# Mutating a minibinder against an HNH nuclease domain-containing protein

The target, an HNH nuclease domain-containing protein from Lentisphaerota: MTDNDDDMALADDGYFVPADEDHVRREKDKARELRRSQWWKNELGHGKCHYCGQRVPPKELTMDHIVPISRGGMSRKGNVVPCCKNCNTKKKYLLPVEWQDYLDHLGGKGSLREGDQA

The starting binder, 81 residues long: SVEKYKEKVEKAVKYIRRHKELAKKYAKLGGEESEALYLESVYIVLALEHDLKYFKKILKKKGYEVEIDENGNVTLRKVPQ

The two are predicted to dock like this:
Amino acid sequence: MTDNDDDMALADDGYFVPADEDHVRREKDKARELRRSQWWKNELGHGKCHYCGQRVPPKELTMDHIVPISRGGMSRKGNVVPCCKNCNTKKKYLLPVEWQDYLDHLGGKGSLREGDQA
Amino acid sequence: SVEKYKEKVEKAVKYIRRHKELAKKYAKLGGEESEALYLESVYIVLALEHDLKYFKKILKKKGYEVEIDENGNVTLRKVPQ
Repeated sequence: MTDNDDDMALADDGYFVPADEDHVRREKDKARELRRSQWWKNELGHGKCHYCGQRVPPKELTMDHIVPISRGGMSRKGNVVPCCKNCNTKKKYLLPVEWQDYLDHLGGKGSLREGDQA
Repeated sequence: SVEKYKEKVEKAVKYIRRHKELAKKYAKLGGEESEALYLESVYIVLALEHDLKYFKKILKKKGYEVEIDENGNVTLRKVPQ
């Protein structure tokens, strides 16, 4: 379910504090503008999920914020990537450690994250 | 089970250490791409530290304290409850 009540760590790290409403509004607006950009259309045109590397039709890719807007993420290059439905769902519902473990088991096959150096 | 959560702690510690090292690397490189990778690494560390607190809490309810040494090795110590 949710475990965020146990670790309201405002005093500990501050980073886990939800972004304020003005930030969320601004970054959602910026995301809409970015979706219309030629850069984003080119990113979709590669037809590849950023996380798993699976080739999928561009229409089946979504914009995923690596750091979510609700957690202070910004809508800019480097924080938005094309994402397939499967990875979008797993990232949303897995615990962070389970998400990292999933990515590690993909092991640099199509991921550009940490395993792409062979 | 207790072993299941010990394994989750071990993985969280492993990934925290990995992403802290990546954050240090990216902080030194500079540039827009490296800044984005830095922020991602920091976010991942913070999210994993949240997981770690959660797993420690569960293990404590099961009668175990979690000990993590400076090299990232995880041991459990059974305590009276």

The site combined a target helix with neighboring loops. The helix offered nonpolar P96 and V97, polar Q100, and acidic E98, D101 and D104. The loops supplied hydrophobic F16, I66, V67 and P68, along with basic R71, R76 and R113. The binder's first helix faced the acidic residues, while its second reached from the loops to the P96–V97 patch.

All structures and binding outcomes here were predicted computationally, and none was measured in an experiment.

## Round 1: I44A

Against the target, the I44A variant was predicted to perform better than the starting design. In the binder's second helix, isoleucine had rested against target Q100, which the smaller alanine only grazed. The binder shifted, bringing its H19, E35 and L39 against target Q100, G78 and N79, respectively, while its K14 lost a salt bridge to target D104. Removing bulk may have let the surfaces settle together. This variant became the current lead.

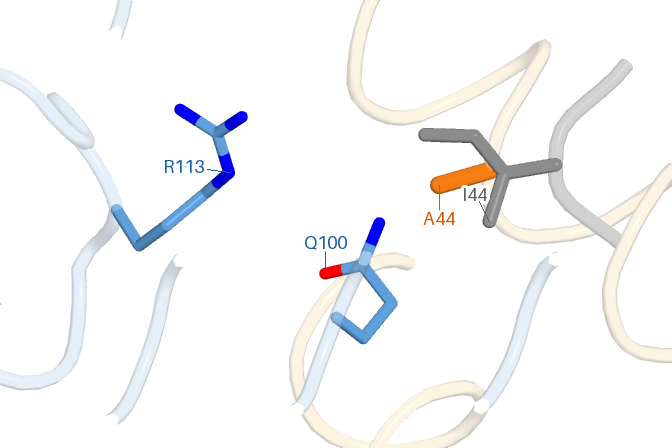
I44A near target Q100 and R113, with the old side chain gray, the new one orange and target residues blue. The close-ups each come from a single predicted structure, whose polar contacts are dashed; some don't hold up in repeat predictions, and the text doesn't count them.

## Round 2: Y43E

With Y43E, predicted affinity was neither gained nor lost. The second-helix tyrosine had covered target F16, V67 and P68. In a shifted pose, glutamate formed a salt bridge with target R71 instead, perhaps offsetting the lost hydrophobic contact. The lead kept Y43.

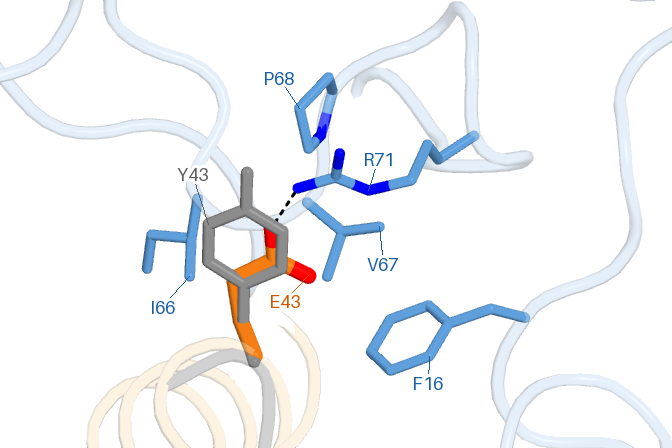
Y43E with target F16, V67, P68 and R71, the old binder overlaid on the new pose.

## Round 3: L39V, L48R and Y54R

Judged against the current lead, the modelled hold of the L39V, L48R and Y54R variant was far looser. These second-helix positions had contacted target N79, the P96/V97/Q100 patch and D5, respectively. The variant could not be placed reliably, leaving its contacts unknown. Forcing a charge into the binder's largely nonpolar L48 contact is a plausible cause, though it was never tested alone.

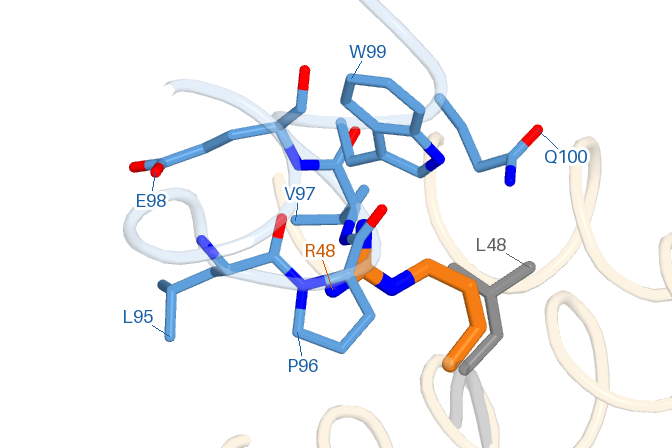
L48R with target P96, V97 and Q100, the variant overlaid on the earlier pose.

## Round 4: E33Y and L46D

Predicted binding under E33Y and L46D was preserved. Position 33, in the second helix, made no lasting target contact before or after. Along the same helix, leucine 46 had touched target Y15 and F16; aspartate kept F16 and paired with R71. The binder shifted and its V42 also reached target F16, but the lead stayed unchanged.

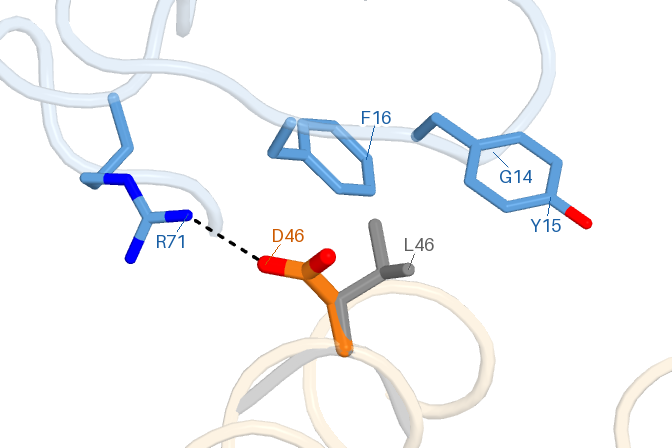
L46D with target Y15, F16 and R71, the old binder overlaid on the new pose.

## Round 5: E33T and F55L

For the E33T and F55L variant, binding was expected to be weaker than the current lead's. Binder position 33 again stayed out of the interface. In the second helix, F55 had leaned on target V97, a contact leucine did not sustain as the pose moved. That suggests the aromatic ring's reach mattered.

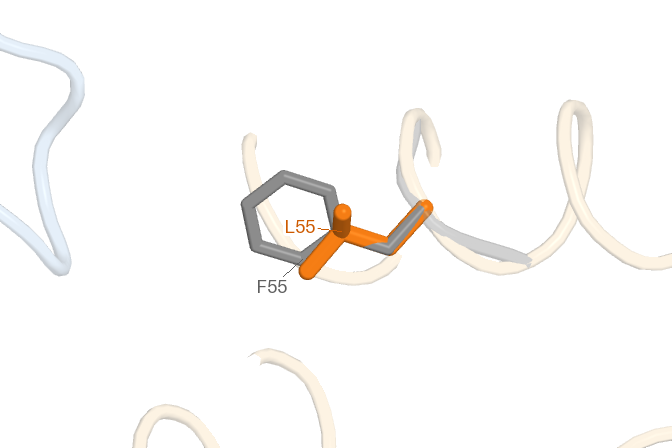
F55L, with the old binder overlaid on the new pose and no target residue near enough to draw.

## Round 6: E32D and L46D

Together, E32D and L46D strengthened predicted binding. In a shifted pose, binder D46 retained leucine's contacts with target Y15 and F16, adding a hydrogen bond to the F16 backbone and a salt bridge to R71. Binder V42 also met target F16. Earlier in the second helix, position 32 went from brushing target W39 and K77 to brushing K77 and G78.

L46D had brought no gain alongside E33Y, so the benefit may have depended on E32D or on the pairing. Both mutations were carried forward.

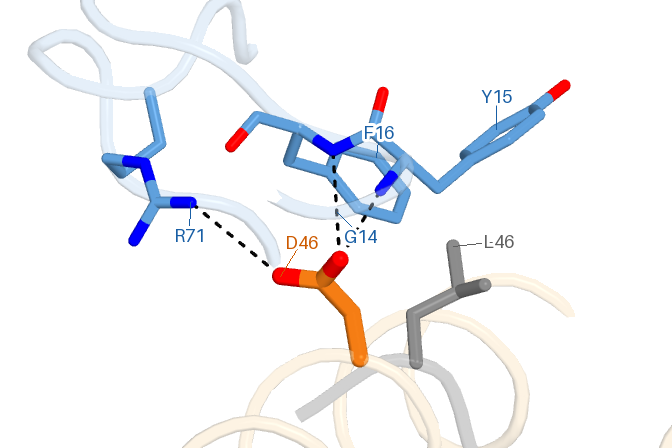
L46D beside target G14, Y15, F16 and R71.

## Round 7: S41A

The S41A variant was predicted to perform worse than the current lead. The pose moved, but neither side chain at this second-helix position consistently touched the target, so the contacts do not explain the loss.

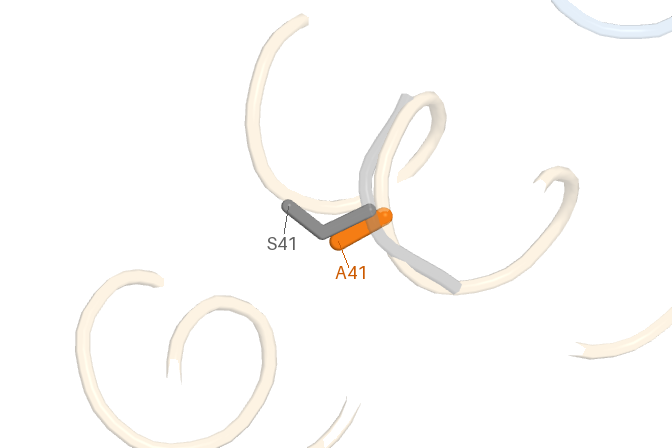
S41A, with no target residue close enough to show.

## Round 8: R18K, D46P and K56L

As a result of R18K, D46P and K56L, computed affinity fell. In the first helix, K18 kept arginine's salt bridge to target D104 but lost its hydrogen bond to the G110 backbone. The binder shifted, and its P46 retained only target Y15, giving up F16 and R71. Binder position 56 had no steady contact either way. Proline lacks a backbone NH and tends to disrupt helices, making D46P a reasonable suspect.

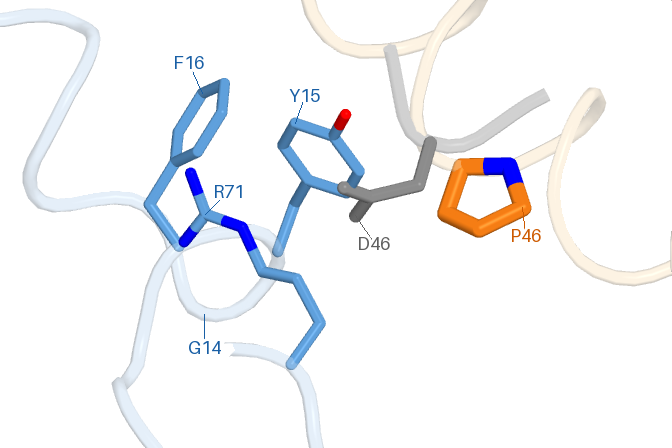
D46P beside target G14, Y15, F16 and R71.

## Round 9: K8F

Compared with the current lead, the K8F variant's predicted hold was neither firmer nor looser. The first-helix lysine had skimmed target V97 and E98, whereas phenylalanine lay against L95 and V97 in a shifted pose. A ring suits those nonpolar neighbors, but the added contact was not enough to change the lead.

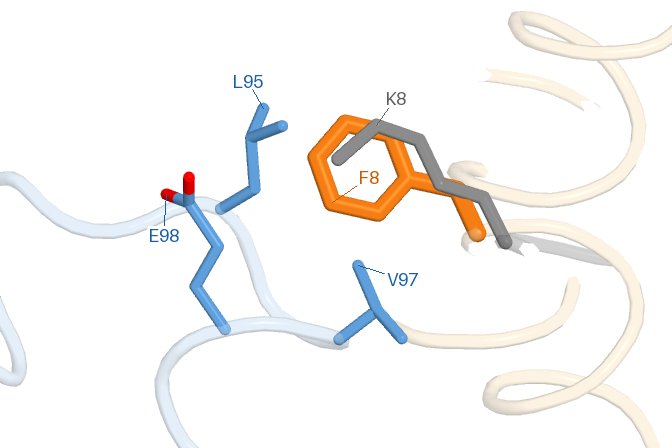
K8F beside target L95, V97 and E98.

## Round 10: A12L and H19T

Modelled binding under A12L and H19T was severely impaired. In the first helix, A12 had lightly touched target V97, while H19 had contacted target L112 and hydrogen-bonded to Q100. No trustworthy arrangement emerged for the variant. Leucine may have crowded the interface, or threonine may have been too short to replace histidine.

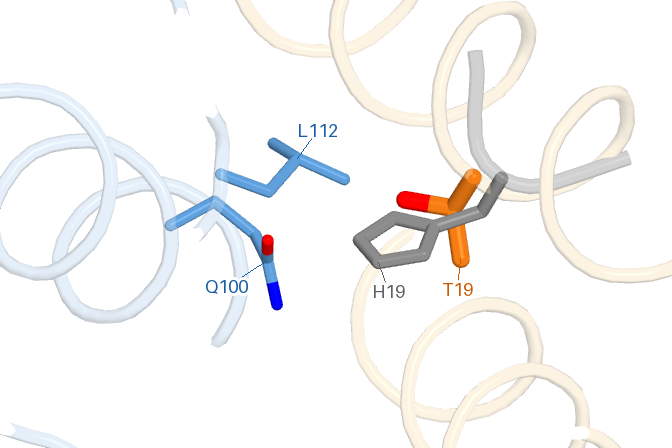
H19T with target Q100 and L112, the variant overlaid on the earlier pose.

## Round 11: R18K

For R18K alone, expected binding was on par with the current lead's. Lysine again kept the salt bridge to target D104 and dropped the bond to G110, suggesting that a positive charge sufficed here. This points to D46P, K56L or the combination as the source of round 8's loss. The lead kept R18.

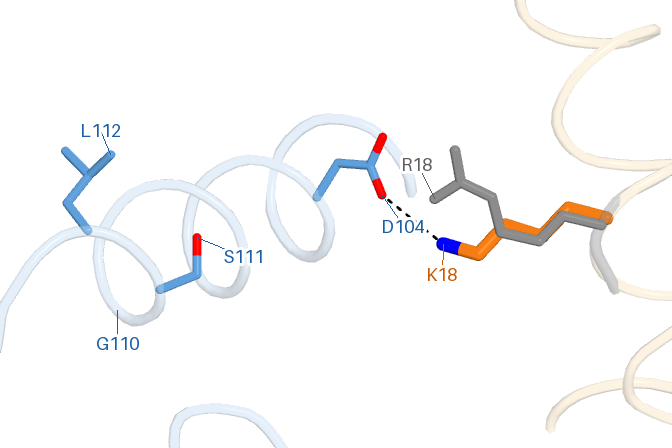
R18K beside target D104, G110, S111 and L112.

## Round 12: Y15F and E40L

Y15F and E40L greatly weakened predicted binding. In the first helix, F15 still lay along target V97, Q100, D101 and D104 but lacked the hydroxyl that had bonded to D101. In the second, L40 kept target I66 but lost glutamate's contact with Y51, hydrogen bond to H50 and salt bridge to R113.

The binder shifted: its E35 and L39 let go of target R76, G78 and N79, although its K14 paired with target D104. Losing polar partners probably hurt, but neither mutation can be singled out.

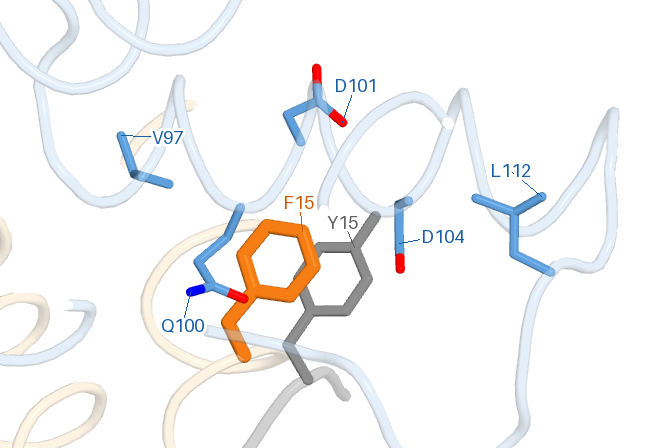
Y15F beside target V97, Q100, D101 and D104.

## Round 13: K8F, G30S and A47Q

The K8F, G30S and A47Q variant was predicted to outperform the current lead. Binder F8 replaced lysine's glancing contacts with fuller ones against target L95, V97 and E98. Loop position 30 remained outside the interface, and second-helix Q47 met target P96 as alanine had. Elsewhere, binder D32 settled against target K77, binder A36 formed a backbone-to-backbone hydrogen bond with target G78, and binder D46 lost its salt bridge to target R71.

K8F alone had been neutral, so the gain seems to have needed at least one of its companions. All three were carried forward.

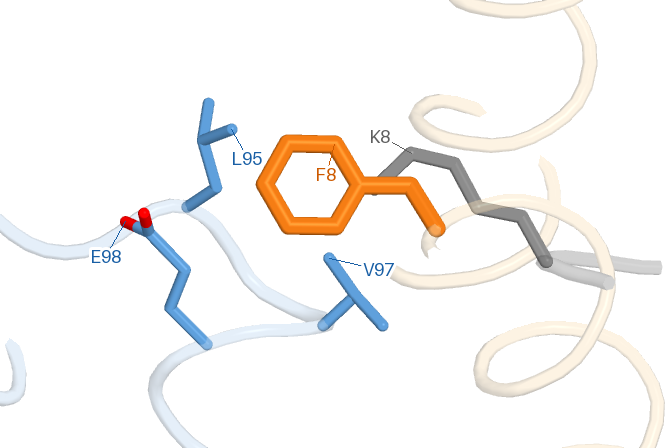
K8F with target L95, V97 and E98.

## Round 14: K11Y, E40D and V45W

With K11Y, E40D and V45W, predicted affinity dropped. First-helix Y11 only grazed target V97 and D101, losing lysine's salt bridge to the latter. In the second helix, D40 kept the bonds to target H50 and R113 and added contact with I66, while W45 reached target M8 and L10, which valine had not. Binder K14 paired with target D104, but binder A36 lost its bond to target G78. The lost polar interactions may have outweighed the additions.

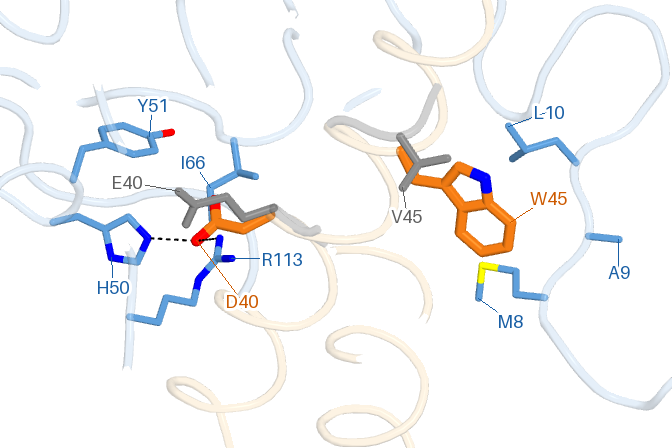
E40D and V45W with target M8, L10, H50, I66 and R113.

## Round 15: D32Y and A44L

Relative to the current lead, the D32Y and A44L variant's modelled hold was looser. Binder Y32 kept target K77, lay against W39 and hydrogen-bonded to W39 and E43. Binder L44, like alanine, only brushed target Q100, and the pose moved. These contacts do not explain the loss, though a penalty for bulk at position 44 would fit round 1.

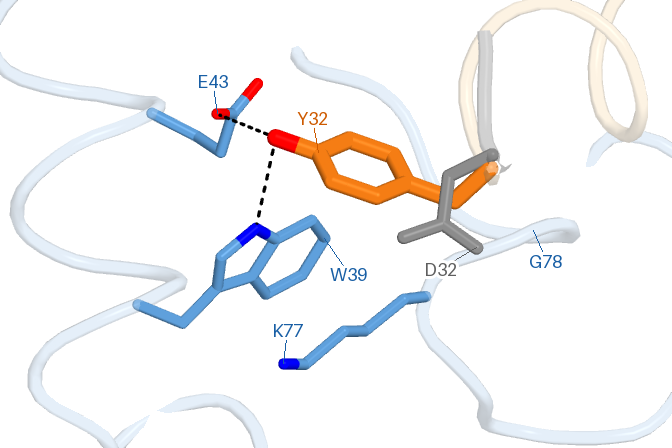
D32Y beside target W39, E43, K77 and G78.

## Round 16: L22N and F55L

Predicted binding under L22N and F55L was impaired. First-helix N22 lost leucine's contact with target E114, and second-helix L55 lost phenylalanine's with target L95 and V97. Binder K11 gained target V97, while binder F8 lost target E98. Both variants containing F55L thus fared worse, which supports keeping the ring without isolating its effect.

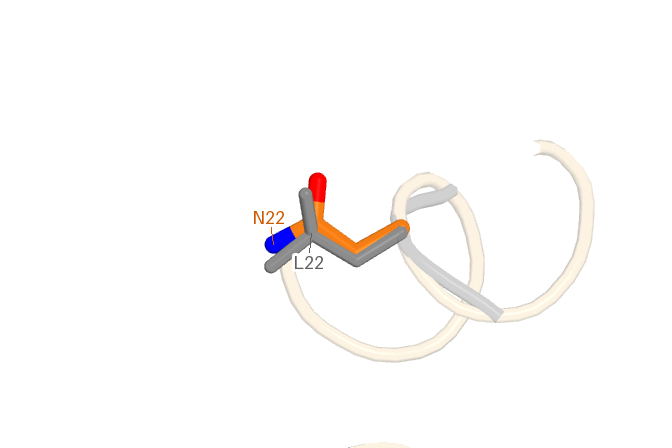
L22N, with the old binder overlaid on the new pose and no target residue near enough to draw.

## The final design and what this target wants

The best design came from round 13 and was predicted, with a confidently modelled interface, to bind far better than the start. It carried K8F, G30S, E32D, I44A, L46D and A47Q.

Its sequence: SVEKYKEFVEKAVKYIRRHKELAKKYAKLSGDESEALYLESVYAVDQLEHDLKYFKKILKKKGYEVEIDENGNVTLRKVPQ

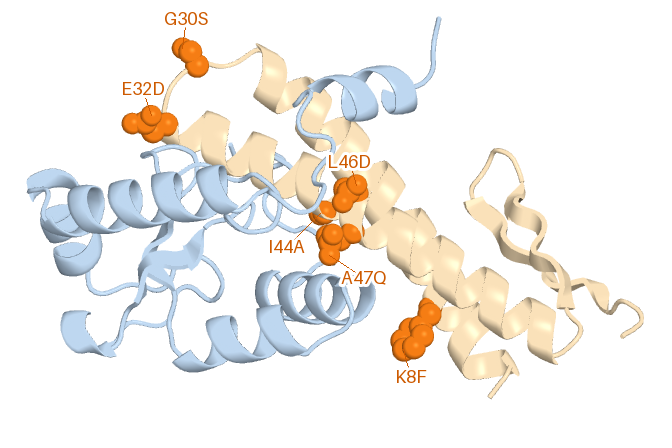
The final complex, with the target pale blue, the binder pale orange and side chains that differ from the start as orange spheres.

The predictions favored hydrophobic cover for the target's L95–V97 patch, supplied by binder F8, L48 and F55, with binder D51 bonding to the target V97 backbone. Farther along that helix, they favored positive charges at binder positions 11 and 18 facing target D101 and D104, and hydrogen-bonding rings at binder Y15 and H19.

Across the loops, the favored design placed acidic E35 opposite target R76 and acidic E40 opposite target H50 and R113. Binder V42, Y43 and D46 gathered around target F16, and position 44 was small.

The predictions argued against bulk at binder position 44, proline at 46, charge at 48, leucine at 55, and removing the polar groups at 15 and 40, although most of that evidence came from combined mutations. They also disfavored A12L with H19T, and replacing binder S41 with alanine, even though that serine made no steady target contact.